Designing an antibody against a Toprim domain

How does an antibody grip a surface where acidic side chains crowd around small greasy patches, with arginines close by? Covering the greasy patches pushes water away from neighbouring charges, which then need new partners. That is the problem posed by this site on a bacterial Toprim domain-containing protein. Every structure and binding outcome here is a computer prediction, and none is measured.

The target sequence is: MDGERIVIVEGITDKRKIKKILAEDIEIICTHGTLGIERMEELILDYNLDERRVYILVDEDDSGYKLRKQLTAELPHAVHIYIDKAFREVAATPEPELARALLNRHFKVKSIYLI

The starting antibody Fv is: VH: QVQLTESGPGLVAPSQSLSITCTVSGFDIKYSFFHWVRQPPGKGLEWLVVITENDIHFYNSALKSRLSISKDNSKSQVFLKMNSLQTDDTAMYYCARSNLESYWGQGTTLTVSS VL: DIELTQSPATLSVTPGDSVSLSCRASQSVRRRLHWYQQKSHESPRLLIKYVSNLESGIPSRFSGSGSGTDFTLSINSVETEDFGMYFCQQRFLYPYTFGGGTKLEIK

A model of the two together, with the target as the first chain:
Amino acid sequence: MDGERIVIVEGITDKRKIKKILAEDIEIICTHGTLGIERMEELILDYNLDERRVYILVDEDDSGYKLRKQLTAELPHAVHIYIDKAFREVAATPEPELARALLNRHFKVKSIYLI
Amino acid sequence: QVQLTESGPGLVAPSQSLSITCTVSGFDIKYSFFHWVRQPPGKGLEWLVVITENDIHFYNSALKSRLSISKDNSKSQVFLKMNSLQTDDTAMYYCARSNLESYWGQGTTLTVSS
Amino acid sequence: DIELTQSPATLSVTPGDSVSLSCRASQSVRRRLHWYQQKSHESPRLLIKYVSNLESGIPSRFSGSGSGTDFTLSINSVETEDFGMYFCQQRFLYPYTFGGGTKLEIK
């Protein structure tokens, strides 16, 4: 059932942090930076992204902005999750703040992070 | 098993509006994309619209001023509305689910005739 | 809108023949090209996603190839149950579009 939702993040540290906060098993894929056309196509085909519930959670810096723009152009149905720009990076965002961002998009989060 | 069943008025006069319902069983429609596709008699397939699981809509360019799509998750139903019907809107209308596996309904015929 | 042109419009063959059906796009659709089969009095059935990925339950005599603007559906040794209409569809840009179809019929 929940195997249909997928979160796209930039790097492995982002993925680990989100997995720690979530109270459910969600597929999370890493782009490892901005994508070339072939890598973007591979990602879409391998994960069937044009027909899945896609959530974009990337940094609030120049590379994150570029990646969000690329992903928006390819996946116009995707839902955006934003962190507070003051933290700039997903990995640097305090767990309670990140948990609230996920909760606002109806993900189940561990209660220890809701303060 | 997943089943999609279209139901509609069958025969409609020109200038009237169409409302067709796709009733889905065996699956919670909250989590899937749903498409409407039509096929005039003896002709090819024409894609009309999609509704995503998060209620984003994309429409056929030529028809978008006349089309709307909606769903009711509690009733497990997807709805197609089309205004200002003309005789060339006569077709078989299909709903289809496109996540993970592709499922199509059997279709419902609309005839637009005076 | 992206136009898909299928050729030939009709293909008459004897069971056991091998055939190829062409689909050409008016602009690149990369690999977001899908194939459907529609038998008489039936709903369309997805055969192949993303150019070459066979859907579950589709016989291995079906295959697809191509990229960009030029795509081919191949059927190795046509069987009697394969006769019907075949449509390509692009899912690269909205609005999604279908080709006009190729009718595969018995000679």
């Amino acid at each position: 059932m929940d195997g249909e939702r997928i979160v796209i993040v930039e790097g492995i540290t982002d993925k680990r942090k989100i997995k720690k906060i979530l109270a459910e098993d969600i597929e999370i894929i890493c782009t490892h930076g901005t994508l070339g056309i072939e890598r973007m196509e591979e990602l879409i085909l391998d994960y069937n992204l044009d027909e899945r519930r896609v959530y974009i959670l990337v940094d609030e810096d120049d590379s994150g902005y570029k990646l969000r723009k690329q992903l928006t152009a390819e996946l116009p149905h995707a839902v955006h999750i934003y962190i507070d720009k003051a933290f700039r990076e997903v990995a640097a965002t305090p767990e309670p703040e990140l948990a609230r961002a996920l909760l606002n998009r109806h993900f189940k989060v561990k209660s220890i992070y809701l303060i | 098993q997943v089943q999609l069943t279209e139901s509609g008025p069958g025969l409609v006069a020109p200038s009237q509006s169409l409302s067709i319902t796709c009733t889905v069983s065996g699956f919670d429609i909250k989590y899937s994309f749903f498409h409407w596709v039509r096929q005039p008699p003896g002709k090819g397939l024409e894609w009309l619209v999609v509704i995503t699981e998060n209620d984003i809509h994309f429409y056929n360019s030529a028809l978008k001023s006349r089309l709307s799509i909606s769903k009711d998750n509690s009733k497990s139903q997807v709805f197609l509305k089309m205004n200002s019907l003309q005789t060339d809107d006569t077709a078989m209308y299909y709903c289809a689910r496109s996540n993970l596996e592709s499922y199509w309904g059997q279709g419902t015929t609309l005839t637009v005739s005076s | 809108d992206i136009e898909l042109t299928q050729s030939p419009a009709t293909l008459s063959v004897t069971p056991g023949d091998s055939v190829s059906l062409s689909c050409r796009a008016s602009q690149s659709v990369r690999r977001r090209l899908h194939w459907y089969q529609q038998k008489s009095h039936e709903s369309p059935r997805l055969l192949i996603k993303y150019v070459s990925n066979l859907e579950s339950g589709i016989p291995s005599r079906f295959s697809g190839s191509g990229s960009g603007t030029d795509f081919t559906l191949s059927i190795n040794s046509v069987e009697t149950e394969d006769f019907g209409m075949y449509f390509c569809q692009q899912r690269f840009l909205y609005p999604y579009t279908f080709g006009g179809g190729t009718k595969l019929e018995i000679k």

HC and LC mark the antibody's heavy and light chains, and residues with neither mark belong to the target. Numbering is sequential along each chain. Each variant is built on and compared with the baseline, the best design so far.

Is predicted binding stronger or weaker with LC R31E? Weaker. In CDR-L1, LC Arg31 rests against Leu45 and hydrogen bonds through its backbone to Glu41. Glutamate only grazes Glu41, and repulsion between the acids is a likely cause.

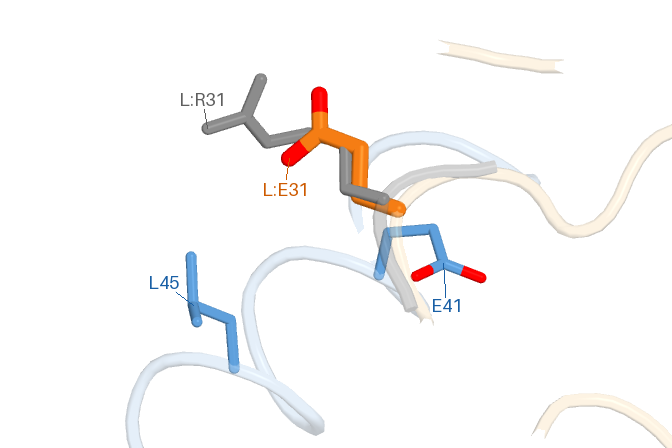
LC R31E beside Glu41 and Leu45, with the old side chain gray, the new one orange and target residues blue. The close-ups each come from a single predicted structure, whose polar contacts are dashed; the discussion ignores those that don't recur across predictions.

Is the HC Y31W/F33D, LC R31K variant predicted to bind more strongly? No, far more weakly. The old side chains lie against Arg53, His77 and Leu45, respectively. The variant cannot be placed reliably on the target, and no single replacement can be blamed.

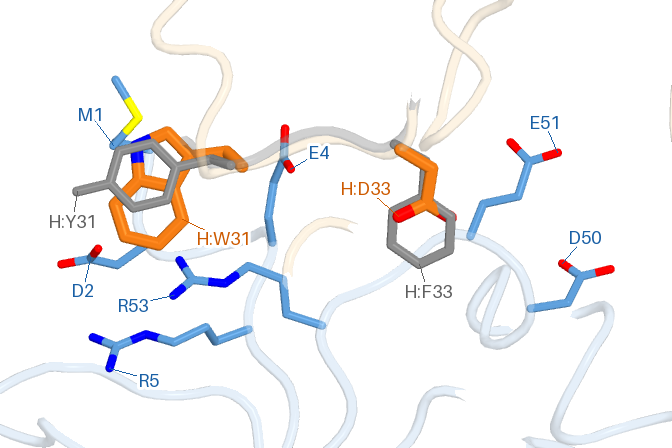
HC Y31W/F33D laid onto the earlier pose, near Glu4, Asp50, Glu51 and Arg53.

Does HC S98T leave modelled binding better or worse? Neither; it looks about equal. Serine and threonine both just brush Glu51 from CDR-H3, so the extra methyl group seems to matter little. The baseline stays.

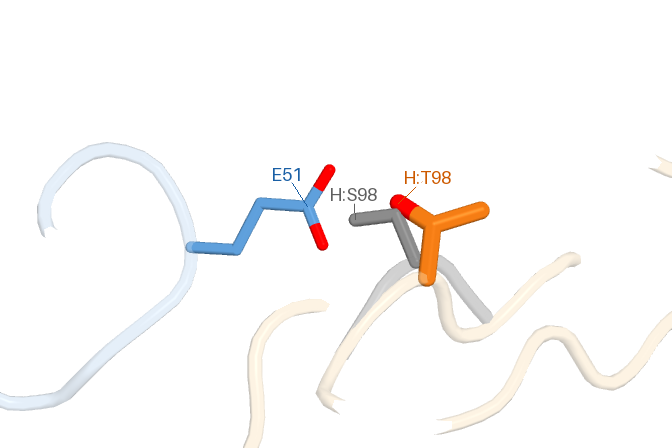
HC S98T near Glu51.

Would the LC R30E variant be expected to outcompete the baseline? No, it would plausibly lose by a wide margin. LC Arg30 lies across Ile37 and Glu41 and forms salt bridges with Glu41 and Glu74. Glutamate yields no dependable pose, probably because it turns that attraction into repulsion.

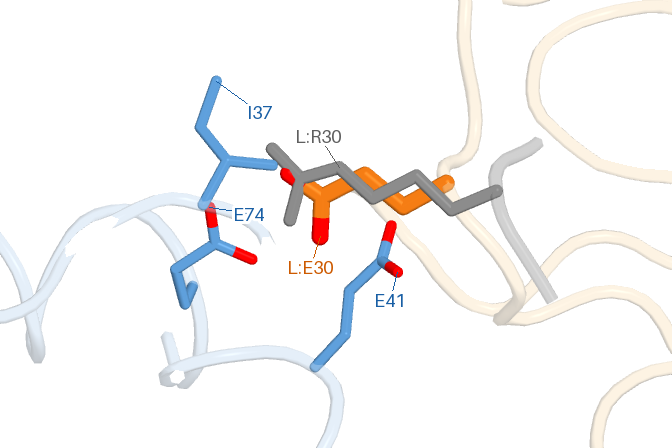
LC R30E with Ile37, Glu41 and Glu74.

Does predicted binding go up, down or stay flat after HC E53Y? Up. This CDR-H2 position gives up a salt bridge to Arg53 but still presses against it. Elsewhere, HC Thr52 meets His77 and LC Lys49 pairs with Glu51, while LC Tyr94 loosens from Pro76. A ring may suit the arginine's flat face, and it spares an acidic target another negative charge. This variant becomes the baseline.

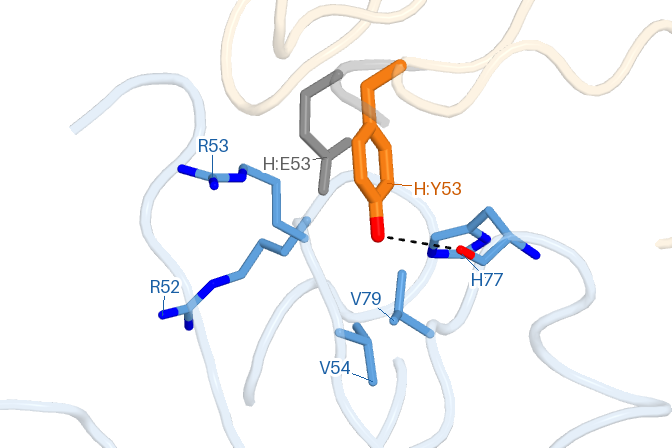
HC E53Y among Arg52, Arg53, His77 and Val79.

What is the computed verdict on HC Y31D, LC Y94I? Unfavourable, with weaker binding. The aspartate in CDR-H1 adds a salt bridge to Arg53, while the isoleucine in CDR-L3 loses tyrosine's faint touch on Pro76. Either could be responsible, but a new salt bridge evidently guarantees nothing.

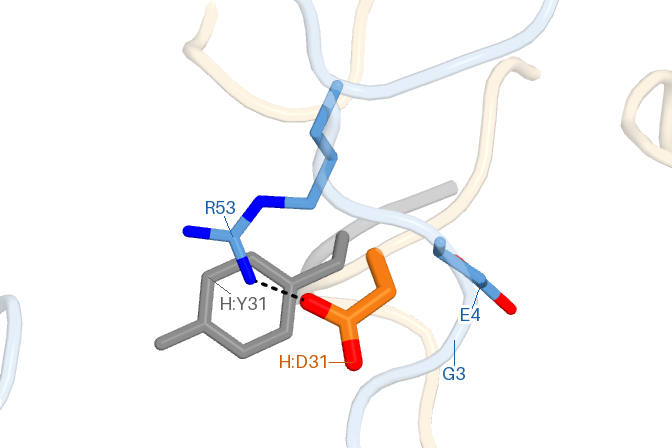
HC Y31D near Gly3, Glu4 and Arg53.

Stronger or weaker: which describes the predicted binding of HC Y53F, LC R30Q? Weaker. Phenylalanine stays against Arg53 and reaches Val79. Glutamine still touches Glu41 but gives up Ile37 and the salt bridges. Those losses are a likely explanation, though the missing tyrosine hydroxyl may also count.

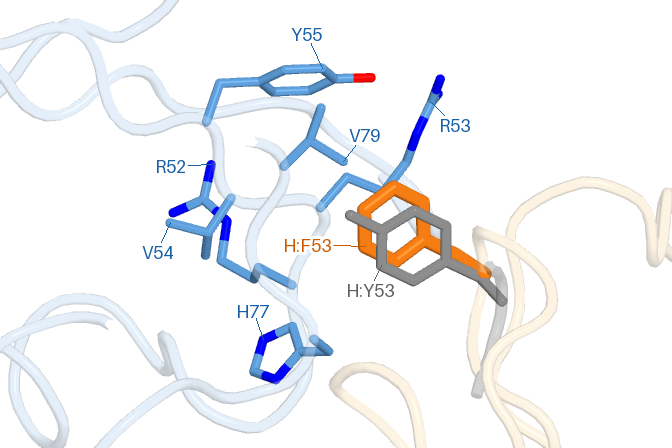
HC Y53F with Arg53, Tyr55, His77 and Val79.

Is HC N99Y, LC R30Y expected to bind more tightly? No, it appears weaker. Where HC Asn99 hardly reaches the target, tyrosine spreads over Asp2, Gly3, Glu51 and Arg52 and hydrogen bonds to the Glu4 backbone. LC Tyr30 covers Ile37 and Glu41 but cannot form salt bridges. The added contact may fail to repay that loss, or may carry its own cost.

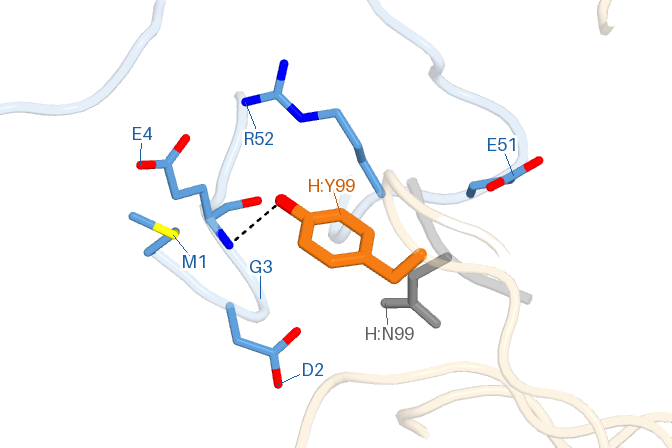
HC N99Y near Asp2, Gly3, Glu4, Glu51 and Arg52.

Does HC Y53T leave predicted binding better or worse than the baseline? Worse. Threonine still meets Arg53, and HC Asn99 gains a backbone hydrogen bond to Glu51, but the LC Lys49 salt bridge to Glu51 goes. Threonine perhaps offers less surface than the ring without adding a hydrogen bond of its own.

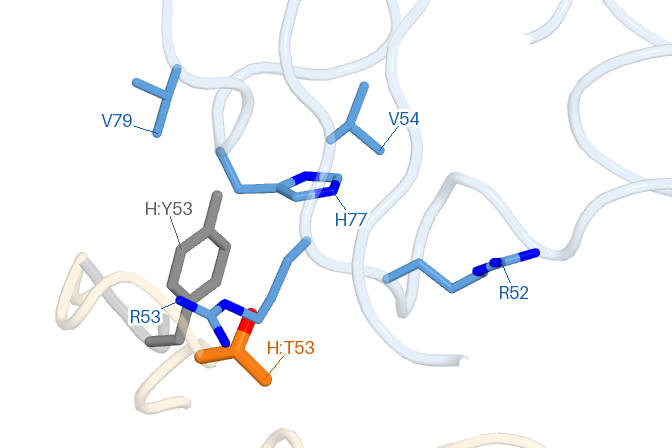
HC Y53T beside Arg53, His77 and Val79.

Would HC N54A/H57I, LC F92K outcompete the baseline in the model? Yes, plausibly it would. Alanine gives up asparagine's hydrogen bond to the His77 backbone and only skims Val79. Neither HC position 57 nor LC position 92 holds a steady contact before or after, so the benefit may be indirect. HC Tyr53 gains a hydrogen bond to the Val54 backbone, HC Phe33 reaches Arg52, and LC Arg32 pairs with Asp50 while easing off Glu41. All three replacements enter the baseline, with the credit undivided.

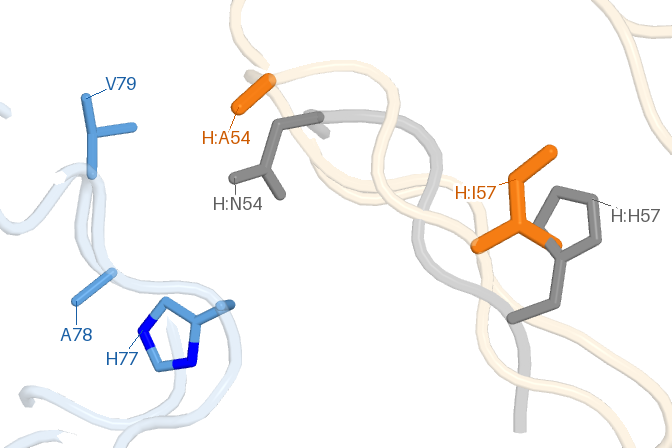
HC N54A/H57I near His77, Ala78 and Val79.

Up, down or flat: where does modelled binding go after HC Y53R? Sharply down. The tyrosine now nestles against Arg53, His77 and Val79 and hydrogen bonds to the backbones of Val54 and His77. Arginine gives no reliable pose, plausibly because it brings positive charge up against Arg52 and Arg53.

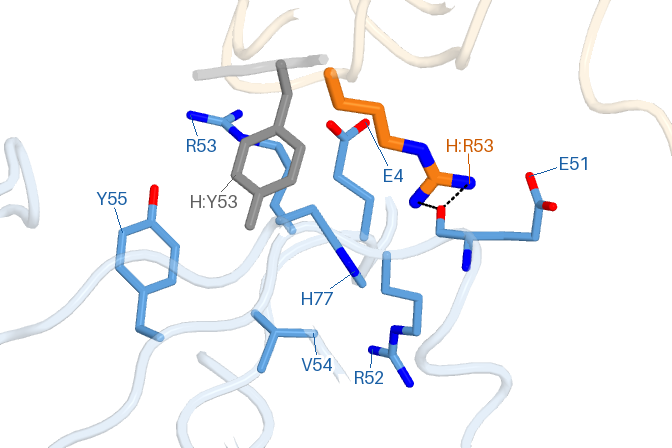
HC Y53R among Arg52, Arg53, Val54 and His77.

What is the predicted verdict on HC Y53R/L100N, LC Y50L? Strongly unfavourable. The antibody docks differently, with HC Arg53 now at Ile44, Asp50 and Glu74. HC Asn100 loses leucine's slight touch on Arg52. In CDR-L2, leucine forfeits tyrosine's contact with Leu45 and its hydrogen bonds to Asn48 and Asp50, merely grazing Asp46. The arginine finds acidic partners, but the original interface is lost.

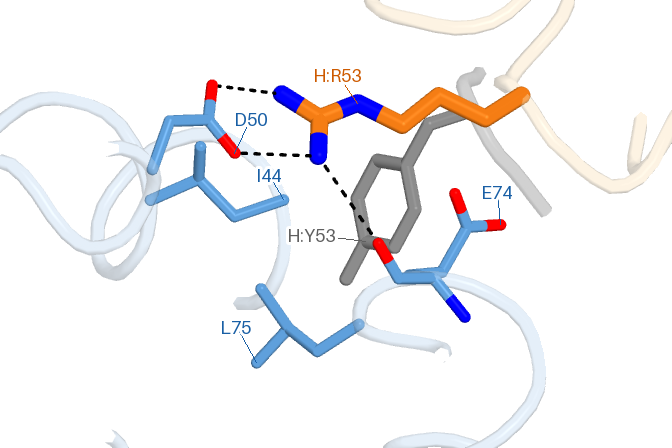
HC Y53R with the old binder laid onto the new pose, near Ile44, Asp50, Glu74 and Leu75.

Should predicted binding with HC F33Y be called stronger or weaker? Weaker. In CDR-H1, phenylalanine fits against Glu51, Arg52 and His77, whereas tyrosine keeps only His77. The LC Lys49 salt bridge also disappears. The ring's snug position may leave no room for a hydroxyl.

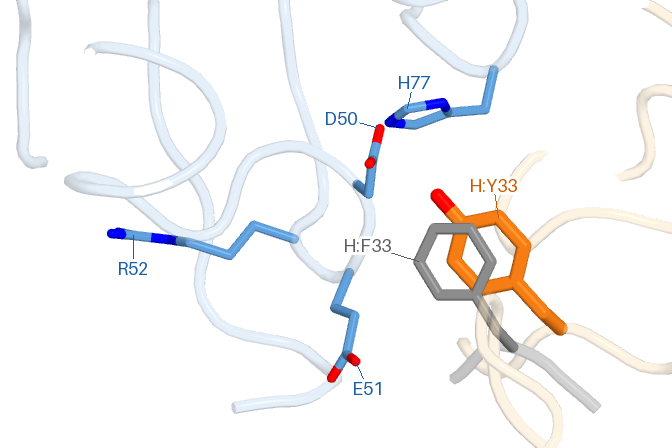
HC F33Y with Asp50, Glu51, Arg52 and His77.

Is HC L100V, LC R30W predicted to bind more strongly? No, it appears comparable, and the baseline stands. Valine trades a light touch on Arg52 for one on Glu51. Tryptophan loses arginine's salt bridges but covers Ile37, Met40, Glu41 and Glu74, while LC Lys92 steps in to pair with Glu74. A broad ring and a nearby positive charge may together stand in for arginine.

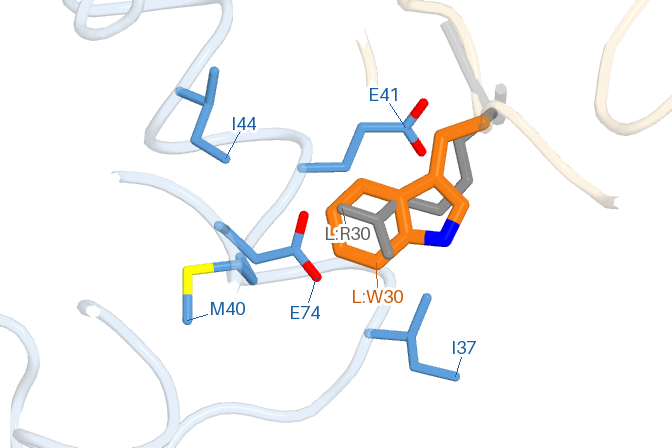
LC R30W against Ile37, Met40, Glu41 and Glu74.

Does LC R30K/R31K/R91D leave the antibody better or worse off in predicted binding? Far worse, with no trustworthy pose. The lysines keep the charge of the arginines at Glu41, Glu74 and Leu45, but aspartate replaces the CDR-L3 arginine that pairs with Glu51. That reversal is the natural suspect, although it is not tested alone.

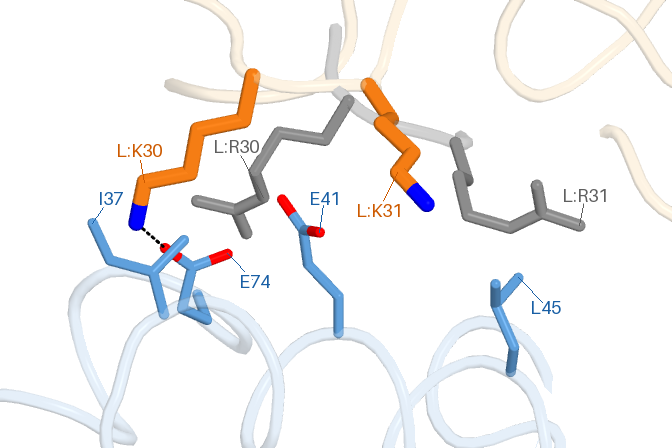
LC R30K/R31K near Ile37, Glu41, Leu45 and Glu74.

Would HC F33N, LC Y50F be expected to outcompete the baseline? No, it would probably lose heavily. Asparagine keeps none of the ring's contacts with Glu51, Arg52 and His77. LC Phe50 still rests on Leu45 but has no hydroxyl for Asn48 and Asp50. Both losses could contribute.

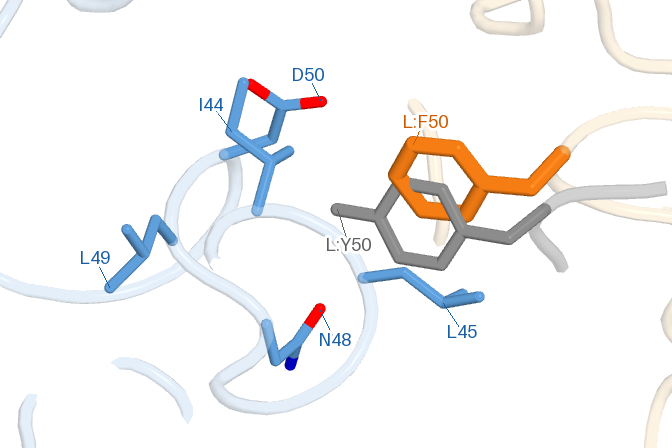
LC Y50F beside Ile44, Leu45, Asn48 and Asp50.

After HC Y53A, is computed binding up, down or flat? Down. Alanine touches Arg53 but abandons His77, Val79 and the hydrogen bonds to the target backbone. New contacts, such as HC Phe58 on His77, apparently fail to compensate.

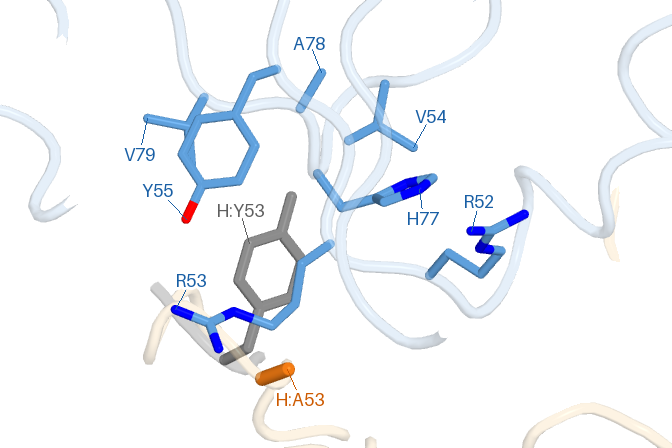
HC Y53A with Arg53, Val54, His77 and Val79.

And the model's verdict on HC Y31K/Y53S? Favourable: binding improves. Lysine leaves Arg53 and sits lightly by Glu4. Serine exchanges the ring's contacts for hydrogen bonds to Glu4 and Arg53, including one from its own backbone to Arg53. HC Ala54 settles against Arg53, HC Phe58 against His77 and LC Tyr50 against Ile44. Since threonine and alanine each fare worse than tyrosine, smallness alone is an unlikely explanation. Serine's hydrogen bonds, the lysine or both may be responsible, and the pair is kept.

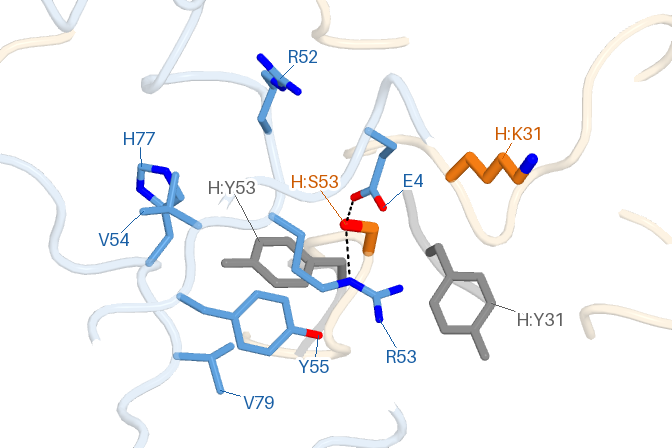
HC Y31K/Y53S near Glu4, Arg52, Arg53 and His77.

That variant is the best overall, carrying HC Y31K/E53S/N54A/H57I and LC F92K. It has a confidently modelled interface and is predicted to bind far better than the start.

Its sequence is: VH: QVQLTESGPGLVAPSQSLSITCTVSGFDIKKSFFHWVRQPPGKGLEWLVVITSADIIFYNSALKSRLSISKDNSKSQVFLKMNSLQTDDTAMYYCARSNLESYWGQGTTLTVSS VL: DIELTQSPATLSVTPGDSVSLSCRASQSVRRRLHWYQQKSHESPRLLIKYVSNLESGIPSRFSGSGSGTDFTLSINSVETEDFGMYFCQQRKLYPYTFGGGTKLEIK

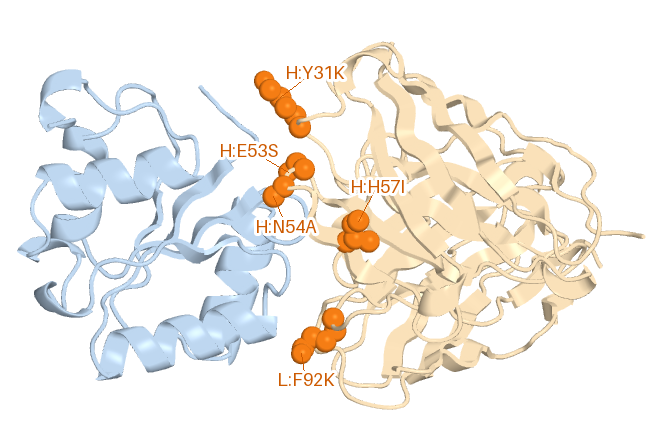
The final complex, with the target pale blue, the antibody pale orange and side chains that differ from the start as orange spheres.

So what does this target want? On its acidic side, the predictions favor positive, long side chains: LC Arg30 at Glu41 and Glu74, LC Arg31 against Glu41, LC Arg32 at Asp50 and Glu74, and LC Arg91 at Glu51. Tryptophan looks tolerable at LC position 30, at least with LC Lys92 nearby and valine at HC position 100. LC Tyr50 suits its mixed surroundings, covering Ile44 and Leu45 while hydrogen bonding to Asp50.

Around Pro76 and His77, the predictions favor aromatic rings, particularly HC Phe33, supported by HC Phe58 and LC Tyr94. Facing Arg53, they favor a neutral hydrogen bonding residue at HC position 53, either tyrosine or, better, serine together with HC Lys31. They argue against acids at LC positions 30 and 31, and probably 91, against arginine at HC position 53, and against adding even a hydroxyl to HC Phe33.